One lysine gives this site much of its character: it stands on a helix of the target, close to a glutamate and to several greasy residues, so a binder can offer it an acid, an aromatic ring, or both. The target is the small peptidoglycan-associated lipoprotein from Mesobacillus, and the binder is a nanobody.

Target sequence: MELNEDIKQIVFFSDDENYKQEASYYDAIIELKKEYPAEFENIVVISAANANKYYDLFKVNKFPAILIVHQEQVLANVNGIVSKDQIIEPLSAVLNND
Starting binder sequence: QVQLVETGGGLVQAGGSLRLSCAASGNISSFISIGWYRQAPGKQRELVAAIFLRGYPYYADSVQGRFTISRDNAKNAVYLQMNSLTPEDTAVYFCNAWRANRGFSGKNPDYWGQGTQVTVSS

In silico complex, binder last:
């Protein structure tokens, strides 16, 4: 697996069996894509069932989850059942380069 | 590379119904989302409804409860059932697909149909 170290890579781990509990993530993605379209063109969506093969890279074992990774460092990690704003605020902070 | 063809638009009186169809040339189960945007004259294009990933339906607040999005994987198509239409629903409706690329090696572009006119008369 090869990451583009020049970008802040967005990774979404979707829990296929509980997609109704992921509504806040989809709503956040819709809003964030409007503000950061270039960054969301690079989004990677991974099934939670396949997540263990990425554990060494991302250290994620709670789902659903959305991460931002840059130069092999996790800059944001939102996981579990949360509100839309609990996703947007930390991701926006990283994507705004603050 | 993904072709989207809309049908089902037309003229309808307020309170009426229409069903839009979008036929896709690609496998729609591979899309991050597939759905509908609309654009009224002089306004920006807005998301109306979409199906995300495994089937999560999203609706704009202005259409919630009146519109229903669905898909048929065997026909590679997505549908928008529009009920209780008002003149404020008058717009060109565009099918949109947000395609997933494999792994970490590509971009996930949006694809657009050419649009179908919906006109709701008072």
């Amino acid at each position: 697996m090869e990451l583009n170290e020049d970008i802040k890579q967005i990774v979404f781990f979707s829990d296929d069996e509980n997609y109704k509990q992921e509504a806040s993530y989809y709503d956040a993605i819709i809003e964030l894509k409007k503000e950061y379209p270039a960054e969301f063109e690079n989004i990677v969506v991974i099934s939670a069932a396949n997540a263990n093969k990425y554990y060494d890279l991302f250290k994620v074992n709670k789902f659903p989850a959305i991460l931002i990774v840059h130069q092999e460092q996790v800059l944001a990690n939102v996981n579990g059942i949360v509100s839309k704003d609990q996703i947007i605020e930390p991701l926006s902070a990283v994507l705004n380069n603050d | 590379q993904v072709q989207l063809v809309e049908t089902g638009g037309g003229l309808v009186q307020a309170g009426g119904s229409l069903r839009l169809s979008c036929a896709a040339s690609g496998n729609i189960s591979s899309f991050i989302s597939i759905g509908w945007y609309r654009q009224a004259p002089g306004k920006q294009r807005e998301l109306v409804a979409a199906i995300f990933l495994r089937g999560y339906p999203y609706y704009a607040d202005s259409v919630q409860g009146r519109f229903t999005i669905s898909r048929d994987n065997a026909k590679n198509a997505v549908y928008l059932q529009m009920n209780s239409l008002t003149p404020e629903d008058t717009a060109v409706y565009f099918c949109n697909a947000w395609r997933a690329n494999r792994g970490f090696s590509g971009k996930n572009p949006d694809y657009w149909g050419q649009g179908t006119q919906v006109t709701v008369s008072s």

That lysine is the target's K33. In the starting design, the binder's W98 packs on it and the binder's D110 forms a salt bridge with it. Nearby, the target's M1, L3, V44, Y54 and F58 make a greasy patch that holds the binder's F104. At the other side of the site, the target's Y19, A23, Y26, D27 and I30 meet the binder's second loop, CDR2. Numbering simply runs along each chain shown, not by an antibody scheme.

Every structure and every verdict on binding here is computed; none comes from an experiment. Each trial is compared with the running best, and most trials combine changes, so credit or blame is usually shared. Try to guess each answer before reading the result.

Trial 1. The changes are W to D at position 98, G to D at position 103 and K to R at position 107, all in the binder's CDR3. W98 packs on the target's I29, K33, F40 and I43; G103 only grazes V44; K107 forms a salt bridge with E41. For predicted binding, is this variant an upgrade or a downgrade?

Result: A downgrade, and a large one, by prediction. The running best stays as it was. The model finds no clear placement for this variant, so its new contacts can't be read. A likely factor is the loss of the large aromatic ring at 98 from a mostly greasy pocket.

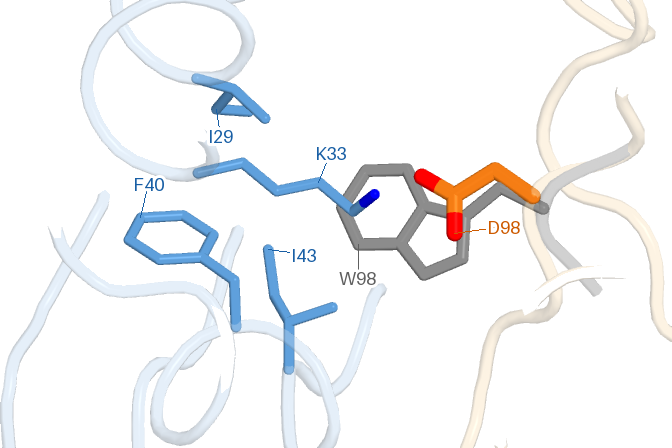
Close-up of W to D at position 98, laid onto the earlier design's pose, with the old side chain gray, the new one orange and the target's I29, K33, F40 and I43 blue. Here and below, any dashes link polar atoms that lie close in one sampled model; some don't hold up in repeat predictions, and the text doesn't count them.

Trial 2. The changes are R to H at position 54, F to L at position 104 and N to G at position 108. R54, in CDR2, has a salt bridge with the target's D16. F104 packs on M1, L3, Q9, V44, Y54 and F58. N108 hydrogen-bonds to the backbone of I43 and pairs backbone to backbone with E41. Is it correct to say that this variant is predicted to outperform the running best?

Result: Incorrect; it is predicted to underperform, and the running best stands. H54 still reaches D16 and adds Y19. L104 keeps most of the greasy patch, but G108 hardly meets E41. Perhaps the smaller, ring-free leucine fills the patch less well, though the three changes can't be separated.

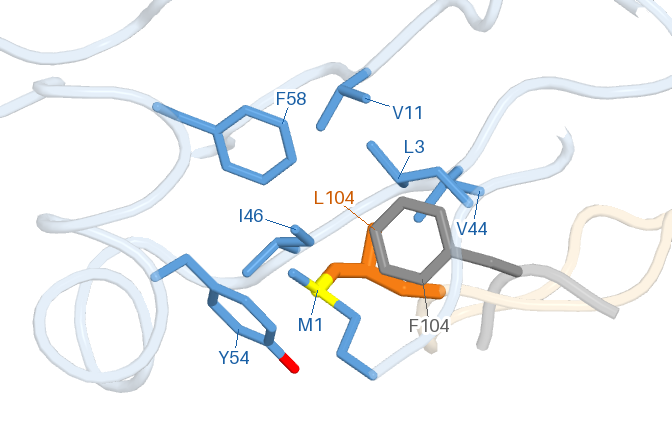
Close-up of F to L at position 104, with the target's M1, L3, V11, V44, I46, Y54 and F58.

Trial 3. The changes are W to A at position 98, G to R at position 103 and F to K at position 104. As before, W98 packs around the target's K33, G103 grazes V44, and F104 fills the greasy patch. I'm worried this set might wreck binding. Should I be?

Result: Yes, binding is predicted to worsen by a large margin, so nothing is carried forward. The binder shifts to a different pose, in which A98 and K104 hold no steady contact and R103 only brushes E35. Losing two big aromatics, one of them to a charged lysine, probably strips away much of the greasy contact.

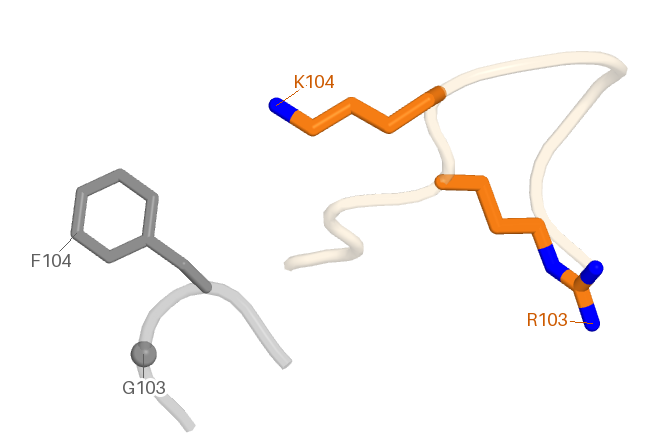
Close-up of F to K at position 104 and G to R at position 103, with the old binder laid onto the new pose and no target residue close enough to be drawn.

Trial 4. The changes are F to I at position 52 and Y to R at position 56, both in CDR2. F52 packs on the target's Y26 and I30. Y56 packs on Y19, A23 and Y26, and hydrogen-bonds to D27. Is the double variant a predicted upgrade or a downgrade?

Result: A large predicted downgrade; the running best is unchanged. No clear pose emerges, so there are no new contacts to judge. Arginine's charge could in principle suit D27, so the likelier problem is that two aromatic rings are gone.

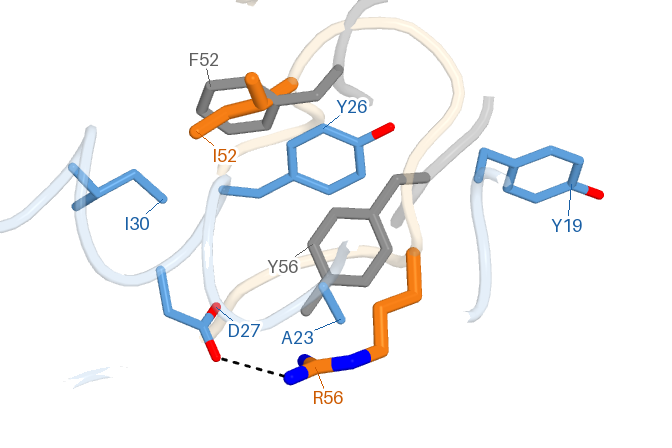
Close-up of Y to R at position 56 and F to I at position 52, with the target's Y19, A23, Y26, D27 and I30.

Trial 5. The changes are W to D at position 98, G to D at position 103 and N to G at position 108. W98 packs around the target's K33, G103 grazes V44, and N108 bonds with E41 and I43. Is it correct that this variant is predicted to beat the running best?

Result: Incorrect; it is predicted to do worse, and the running best stays. D98 does form a salt bridge with K33, but it also sits near the like charge of E41, and D110 loses its own salt bridge with K33. D103 gains hydrogen bonds to V45, N50 and Y54, while G108 holds nothing steadily. The new charge pair probably doesn't repay the lost aromatic packing.

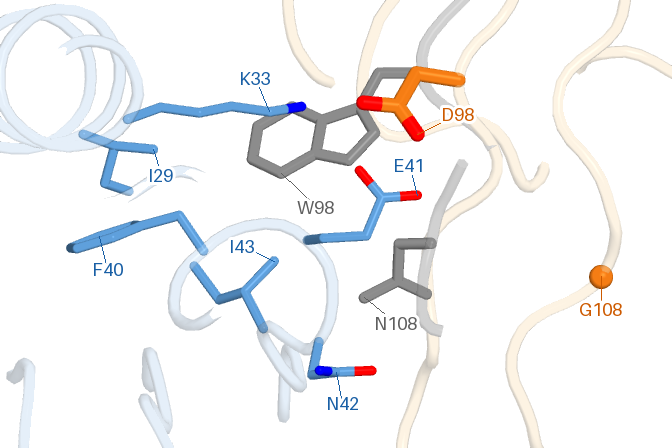
Close-up of W to D at position 98 and N to G at position 108, with the target's I29, K33, F40, E41, N42 and I43.

Trial 6. The changes are R to H at position 54 and G to D at position 103. R54 has its salt bridge with the target's D16, and G103 grazes V44. I'm worried these might wreck binding. Should I be?

Result: No, they are predicted to enhance it, and both are carried forward. H54 hydrogen-bonds to D16 and packs on Y19 too, while D103 still only grazes V44. Histidine's ring may suit the aromatic Y19, but the contacts don't show how much either change contributes.

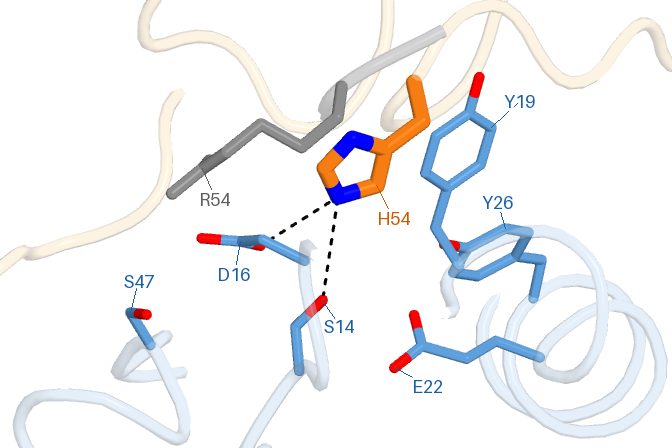
Close-up of R to H at position 54, with the target's S14, D16, Y19, E22, Y26 and S47.

Trial 7. The changes are Y to S at position 58 and D to E at position 110. Y58, in CDR2, packs on the target's I30. D110 has a salt bridge with K33, with the like charge of E41 close by. Is this a predicted upgrade or a downgrade?

Result: A predicted downgrade; the running best holds. E110 keeps the salt bridge, while S58 only skims D27 and I30. The small, polar serine probably gives up useful contact with I30, though the longer acid at 110 can't be cleared of blame.

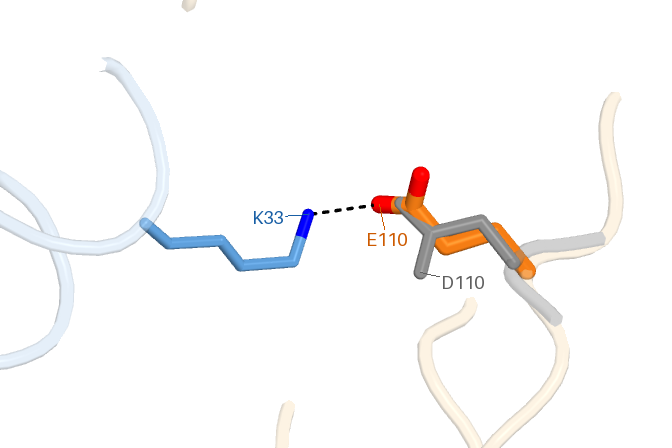
Close-up of D to E at position 110, with the target's K33.

Trial 8. The changes are Y to K at position 56, A to W at position 100 and R to Y at position 102. Y56 packs on the target's A23, Y26 and D27 and hydrogen-bonds to D27. A100 packs on V45, and R102 lies lightly against V44 and V45. Is it correct that this variant is predicted to outperform the running best?

Result: Incorrect; it is predicted to fall far behind, and none of it is kept. The model gives no clear pose. Lysine lacks the ring of Y56, and tryptophan is far bulkier than alanine; either could plausibly hurt.

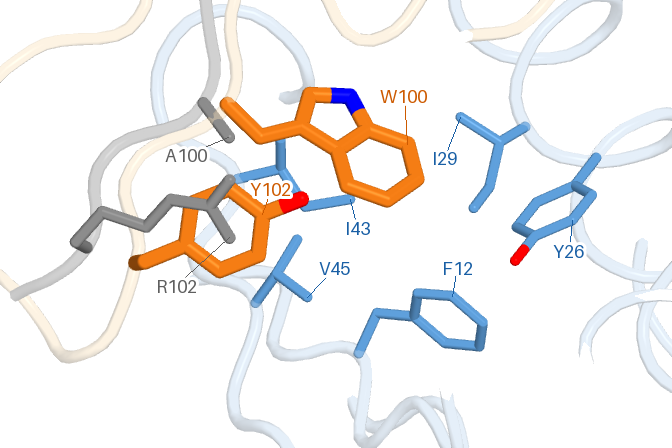
Close-up of A to W at position 100 and R to Y at position 102, with the target's F12, Y26, I29, I43 and V45.

Trial 9. The changes are R to Y at position 102 and F to I at position 104. R102 touches the target's V44 and V45 lightly. F104 now packs on M1, L3, Q9, V11, V44, I46, Y54 and F58. I'm worried this pair might wreck binding. Should I be?

Result: No, it seems to leave predicted binding about where it was. With no gain, the running best stays. I104 keeps M1, L3, Q9 and V44 and adds E2, but loses the deeper set of V11, I46, Y54 and F58. Isoleucine is still greasy, which may be why the cost is small.

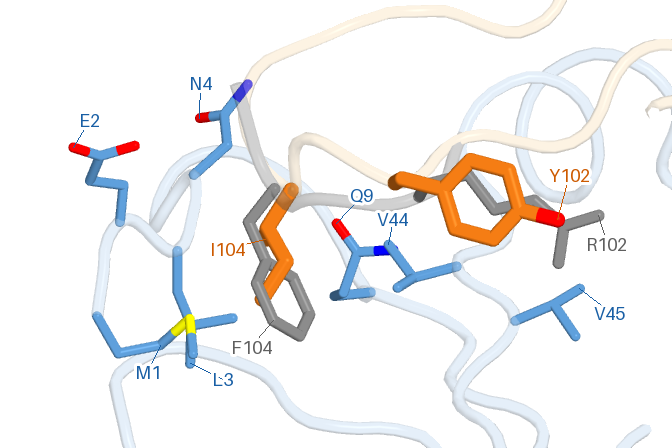
Close-up of F to I at position 104 and R to Y at position 102, with the target's M1, E2, L3, N4, Q9, V44 and V45.

Trial 10. The changes are F to Y at position 52, N to T at position 101 and F to L at position 104. F52 packs on the target's Y26, I29 and I30. N101 pairs backbone to backbone with I43 and V45, and its side chain bonds to the backbone of N42. F104 fills the greasy patch. Is this a predicted upgrade or a downgrade?

Result: A predicted downgrade, so the running best remains. Y52 keeps only I30, T101 loses its hydrogen bonds, and L104 keeps only M1, L3 and V44. Contact shrinks at all three positions, which probably explains the result without singling one out.

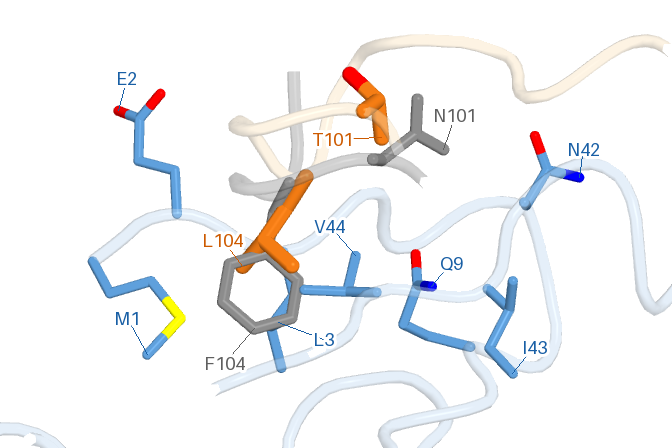
Close-up of F to L at position 104 and N to T at position 101, with the target's M1, E2, L3, Q9, N42, I43 and V44.

Trial 11. The changes are H to R at position 54 and F to Y at position 104. H54 hydrogen-bonds to the target's D16 and packs on Y19; F104 sits in the greasy patch. Is it correct that this variant is predicted to outperform the running best?

Result: Incorrect; it is predicted to be far worse, and H54 and F104 stay. R54 regains its salt bridge with D16, but Y104 loses V11, I46, Y54 and F58. The polar hydroxyl of tyrosine may fit poorly in so greasy a patch.

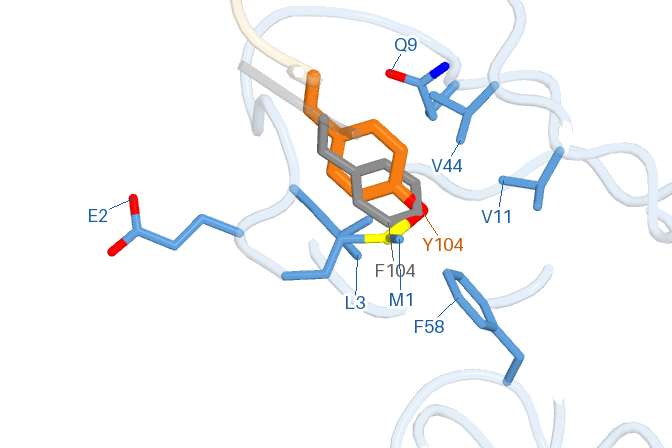
Close-up of F to Y at position 104, with the target's M1, E2, L3, Q9, V11, V44 and F58.

Trial 12. The changes are Y to N at position 56 and P to N at position 109. Y56 packs on the target's A23, Y26 and D27 and hydrogen-bonds to D27. P109 barely meets E41. I'm worried these might wreck binding. Should I be?

Result: Yes, predicted binding worsens greatly, and neither change is kept. N56 bonds to the backbone of Y19 and packs on Y19 and Y26, but loses A23 and D27; N109 touches nothing steadily. Asparagine can still hydrogen-bond, so the missing ring is the likelier loss.

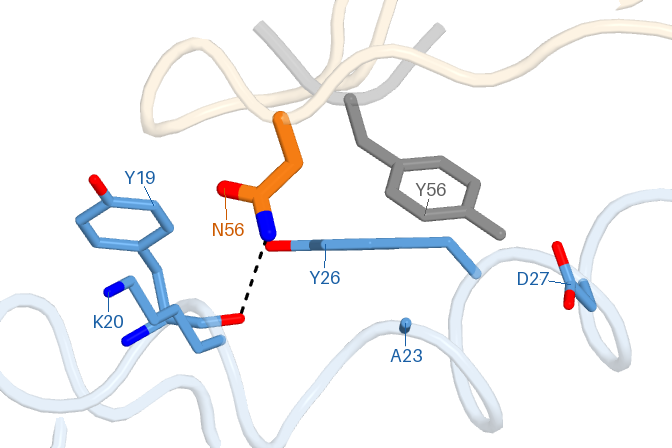
Close-up of Y to N at position 56, with the target's Y19, K20, A23, Y26 and D27.

Trial 13. The changes are I to P at position 32, in CDR1, and F to P at position 52. I32 packs on the target's V45, and F52 on Y26, I29 and I30. Is the pair a predicted upgrade or a downgrade?

Result: A large predicted downgrade; the running best is untouched. Again no clear pose appears. Proline is much smaller than phenylalanine and not aromatic, so it probably can't cover the same greasy surface.

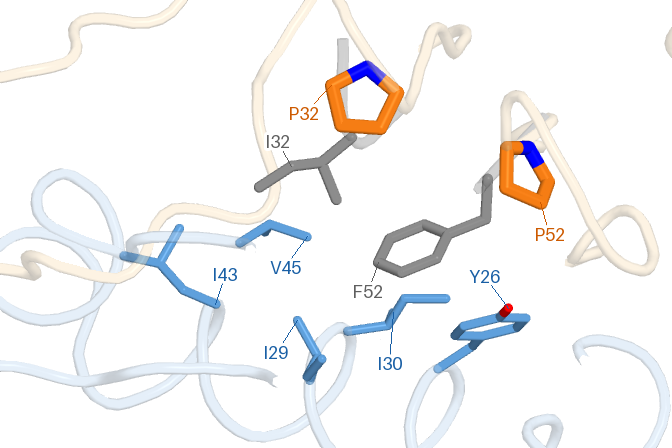
Close-up of F to P at position 52 and I to P at position 32, laid onto the earlier design's pose, with the target's Y26, I29, I30, I43 and V45.

Trial 14. The changes are K to Y at position 107 and P to R at position 109. K107 packs on the target's E41 and N42, and P109 barely meets E41. Is it correct that this variant is predicted to outperform the running best?

Result: Correct; it is predicted to be better, and both changes are carried forward. Yet neither Y107 nor R109 holds a steady contact. Elsewhere, D103 now hydrogen-bonds to V45, N50 and Y54, while N101 loses its bonds to N42 and I43. The contacts don't plainly explain the gain.

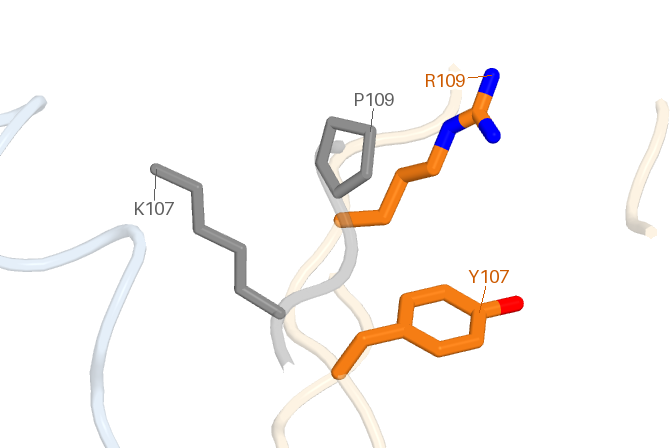
Close-up of K to Y at position 107 and P to R at position 109, with the old binder laid onto the new pose and no target residue close enough to be drawn.

Trial 15. The changes are I to F at position 32, N to S at position 101 and R to Y at position 102. I32 and R102 each touch the target's V45 lightly; N101 packs on V44 and pairs backbone to backbone with V45. I'm worried this set might wreck binding. Should I be?

Result: Yes, binding is predicted to worsen, and the running best stays. F32 actually gains F12, Y26, I29 and V45, Y102 packs on V45, and S101 keeps its backbone pairing. But F52 loses I29, L53 loses F12 and Y56 loses D27. The larger ring at 32 may crowd its neighbors.

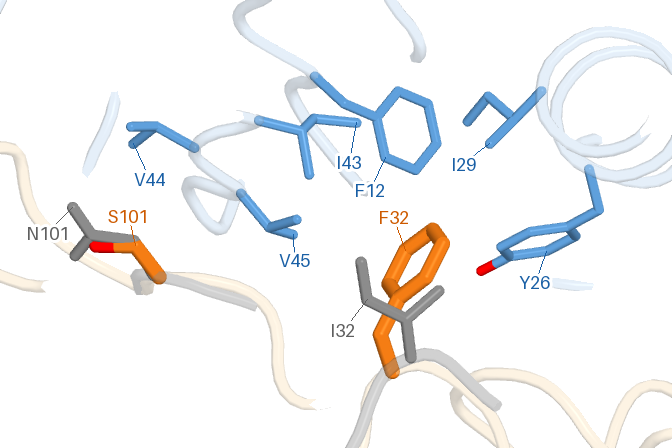
Close-up of I to F at position 32 and N to S at position 101, with the target's F12, Y26, I29, I43, V44 and V45.

Trial 16. The changes are I to L at position 32, L to S at position 53 and N to G at position 108. I32 touches the target's V45 lightly, L53 packs on F12 and Y26, and N108 hydrogen-bonds to the backbone of E41 and I43. Is this a predicted upgrade or a downgrade?

Result: A predicted upgrade, and all three changes are carried forward. L32 packs on I43 and V45, while S53 and G108 give up most of their contact. Y58 gains a hydrogen bond to E31. Greasy L32 meeting greasy I43 and V45 may help, but the trial doesn't isolate it.

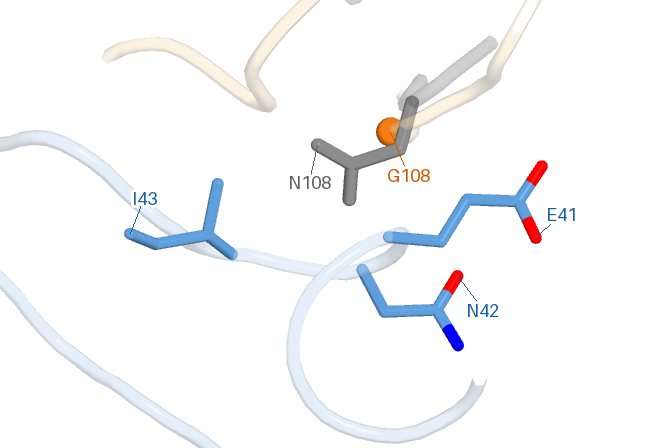
Close-up of N to G at position 108, with the target's E41, N42 and I43.

Trial 17. The changes are F to M at position 52, N to H at position 101 and D to G at position 110. F52 packs on the target's Y26 and I30; N101 packs on V44 and pairs with the backbones of I43 and V45; D110 has a salt bridge with K33. Is it correct that this variant is predicted to outperform the running best?

Result: Incorrect; it is predicted to be far worse, so the running best stands. M52 keeps both neighbors, and H101 keeps its pairing and adds N42. G110 keeps a backbone hydrogen bond to E41 but loses the salt bridge. That lost charge pair is a plausible contributor.

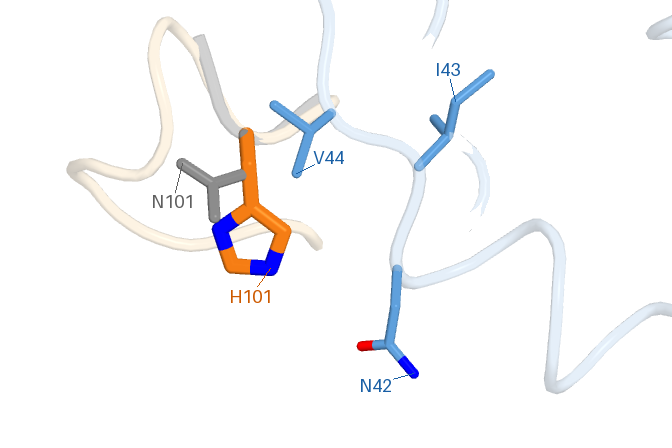
Close-up of N to H at position 101, with the target's N42, I43 and V44.

Trial 18. The changes are W to D at position 98 and F to L at position 104. W98 packs on the target's I29, I30, K33, F40, E41 and I43, and its side chain bonds to the backbone of F40 and E41. F104 packs on M1, L3, V44, I46, Y54 and F58. I'm worried this pair might wreck binding. Should I be?

Result: Yes, a large predicted loss, and neither change is kept. D98 has a salt bridge with K33 and little else, and L104 keeps only L3, V44 and Y54. One charge pair probably can't replace so much aromatic contact.

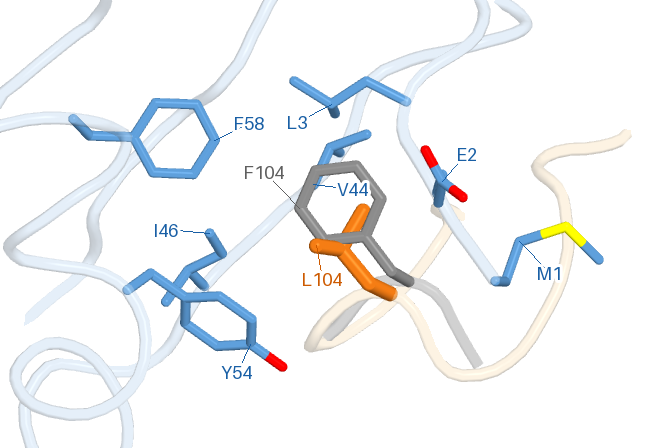
Close-up of F to L at position 104, with the target's M1, E2, L3, V44, I46, Y54 and F58.

Trial 19. The changes are A to M at position 100 and D to V at position 103. A100 packs on the target's V45. D103 packs on N50, pairs backbone to backbone with V45, and makes a backbone hydrogen bond to Y54. Is the pair a predicted upgrade or a downgrade?

Result: A large predicted downgrade, and the running best stays. M100 still packs on V45, but V103 only grazes V44, with its hydrogen bonds gone. Valine is greasy where aspartate was polar, which may suit the surroundings of N50 poorly.

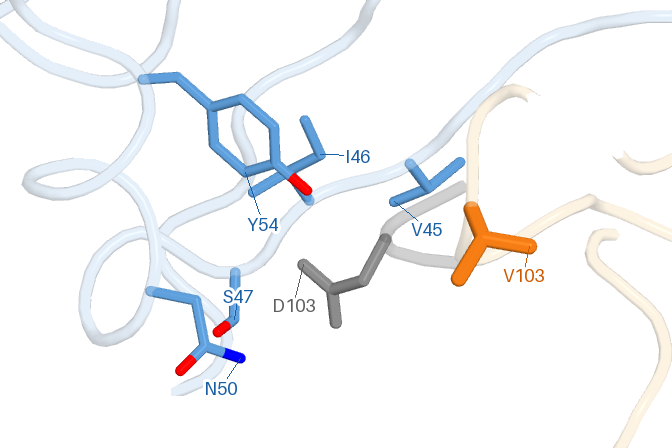
Close-up of D to V at position 103, with the target's V45, I46, S47, N50 and Y54.

The overall best is therefore the design from trial 16, predicted to be far better than the start. It carries L32, S53, H54, D103, Y107, G108 and R109.

Final binder sequence: QVQLVETGGGLVQAGGSLRLSCAASGNISSFLSIGWYRQAPGKQRELVAAIFSHGYPYYADSVQGRFTISRDNAKNAVYLQMNSLTPEDTAVYFCNAWRANRDFSGYGRDYWGQGTQVTVSS

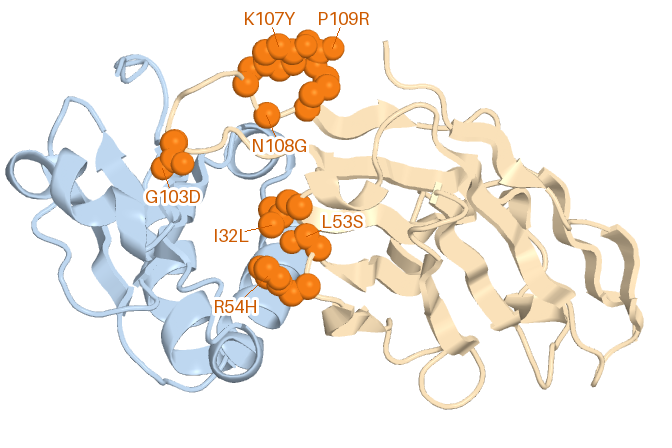
The whole final complex, with the target pale blue, the binder pale orange and the side chains that differ from the start shown as orange spheres.

What does this target want from a binder? The predictions favor a large aromatic at 98, over the target's I29, K33, F40 and I43: alanine and aspartate there appear only in losing sets, even when the aspartate pairs with K33. They favor an acid at 110 to hold K33. At 104 they favor a greasy side chain, with phenylalanine the safest choice. Isoleucine came out level in its one trial, leucine appears only in losing sets, and lysine and tyrosine sit in heavy losses.

In CDR2, the predictions favor keeping F52 and Y56 against the Y26 side of the site; every replacement tried at either position lost, though always in company. Y58 also looks worth keeping. At 54, histidine is in the best design, but it also appears in a losing set.

Along the strand formed by V44, V45 and I46, the predictions favor N101, a small residue at 100 and aspartate at 103. At 32 a modest greasy leucine looks better than phenylalanine or proline. Glycine at 108 appears in both losing and winning sets, so its value depends on its partners or remains unclear, and the benefit of Y107 and R109 is unexplained by contacts. Above all, avoid trading broad aromatic contact for a single charge.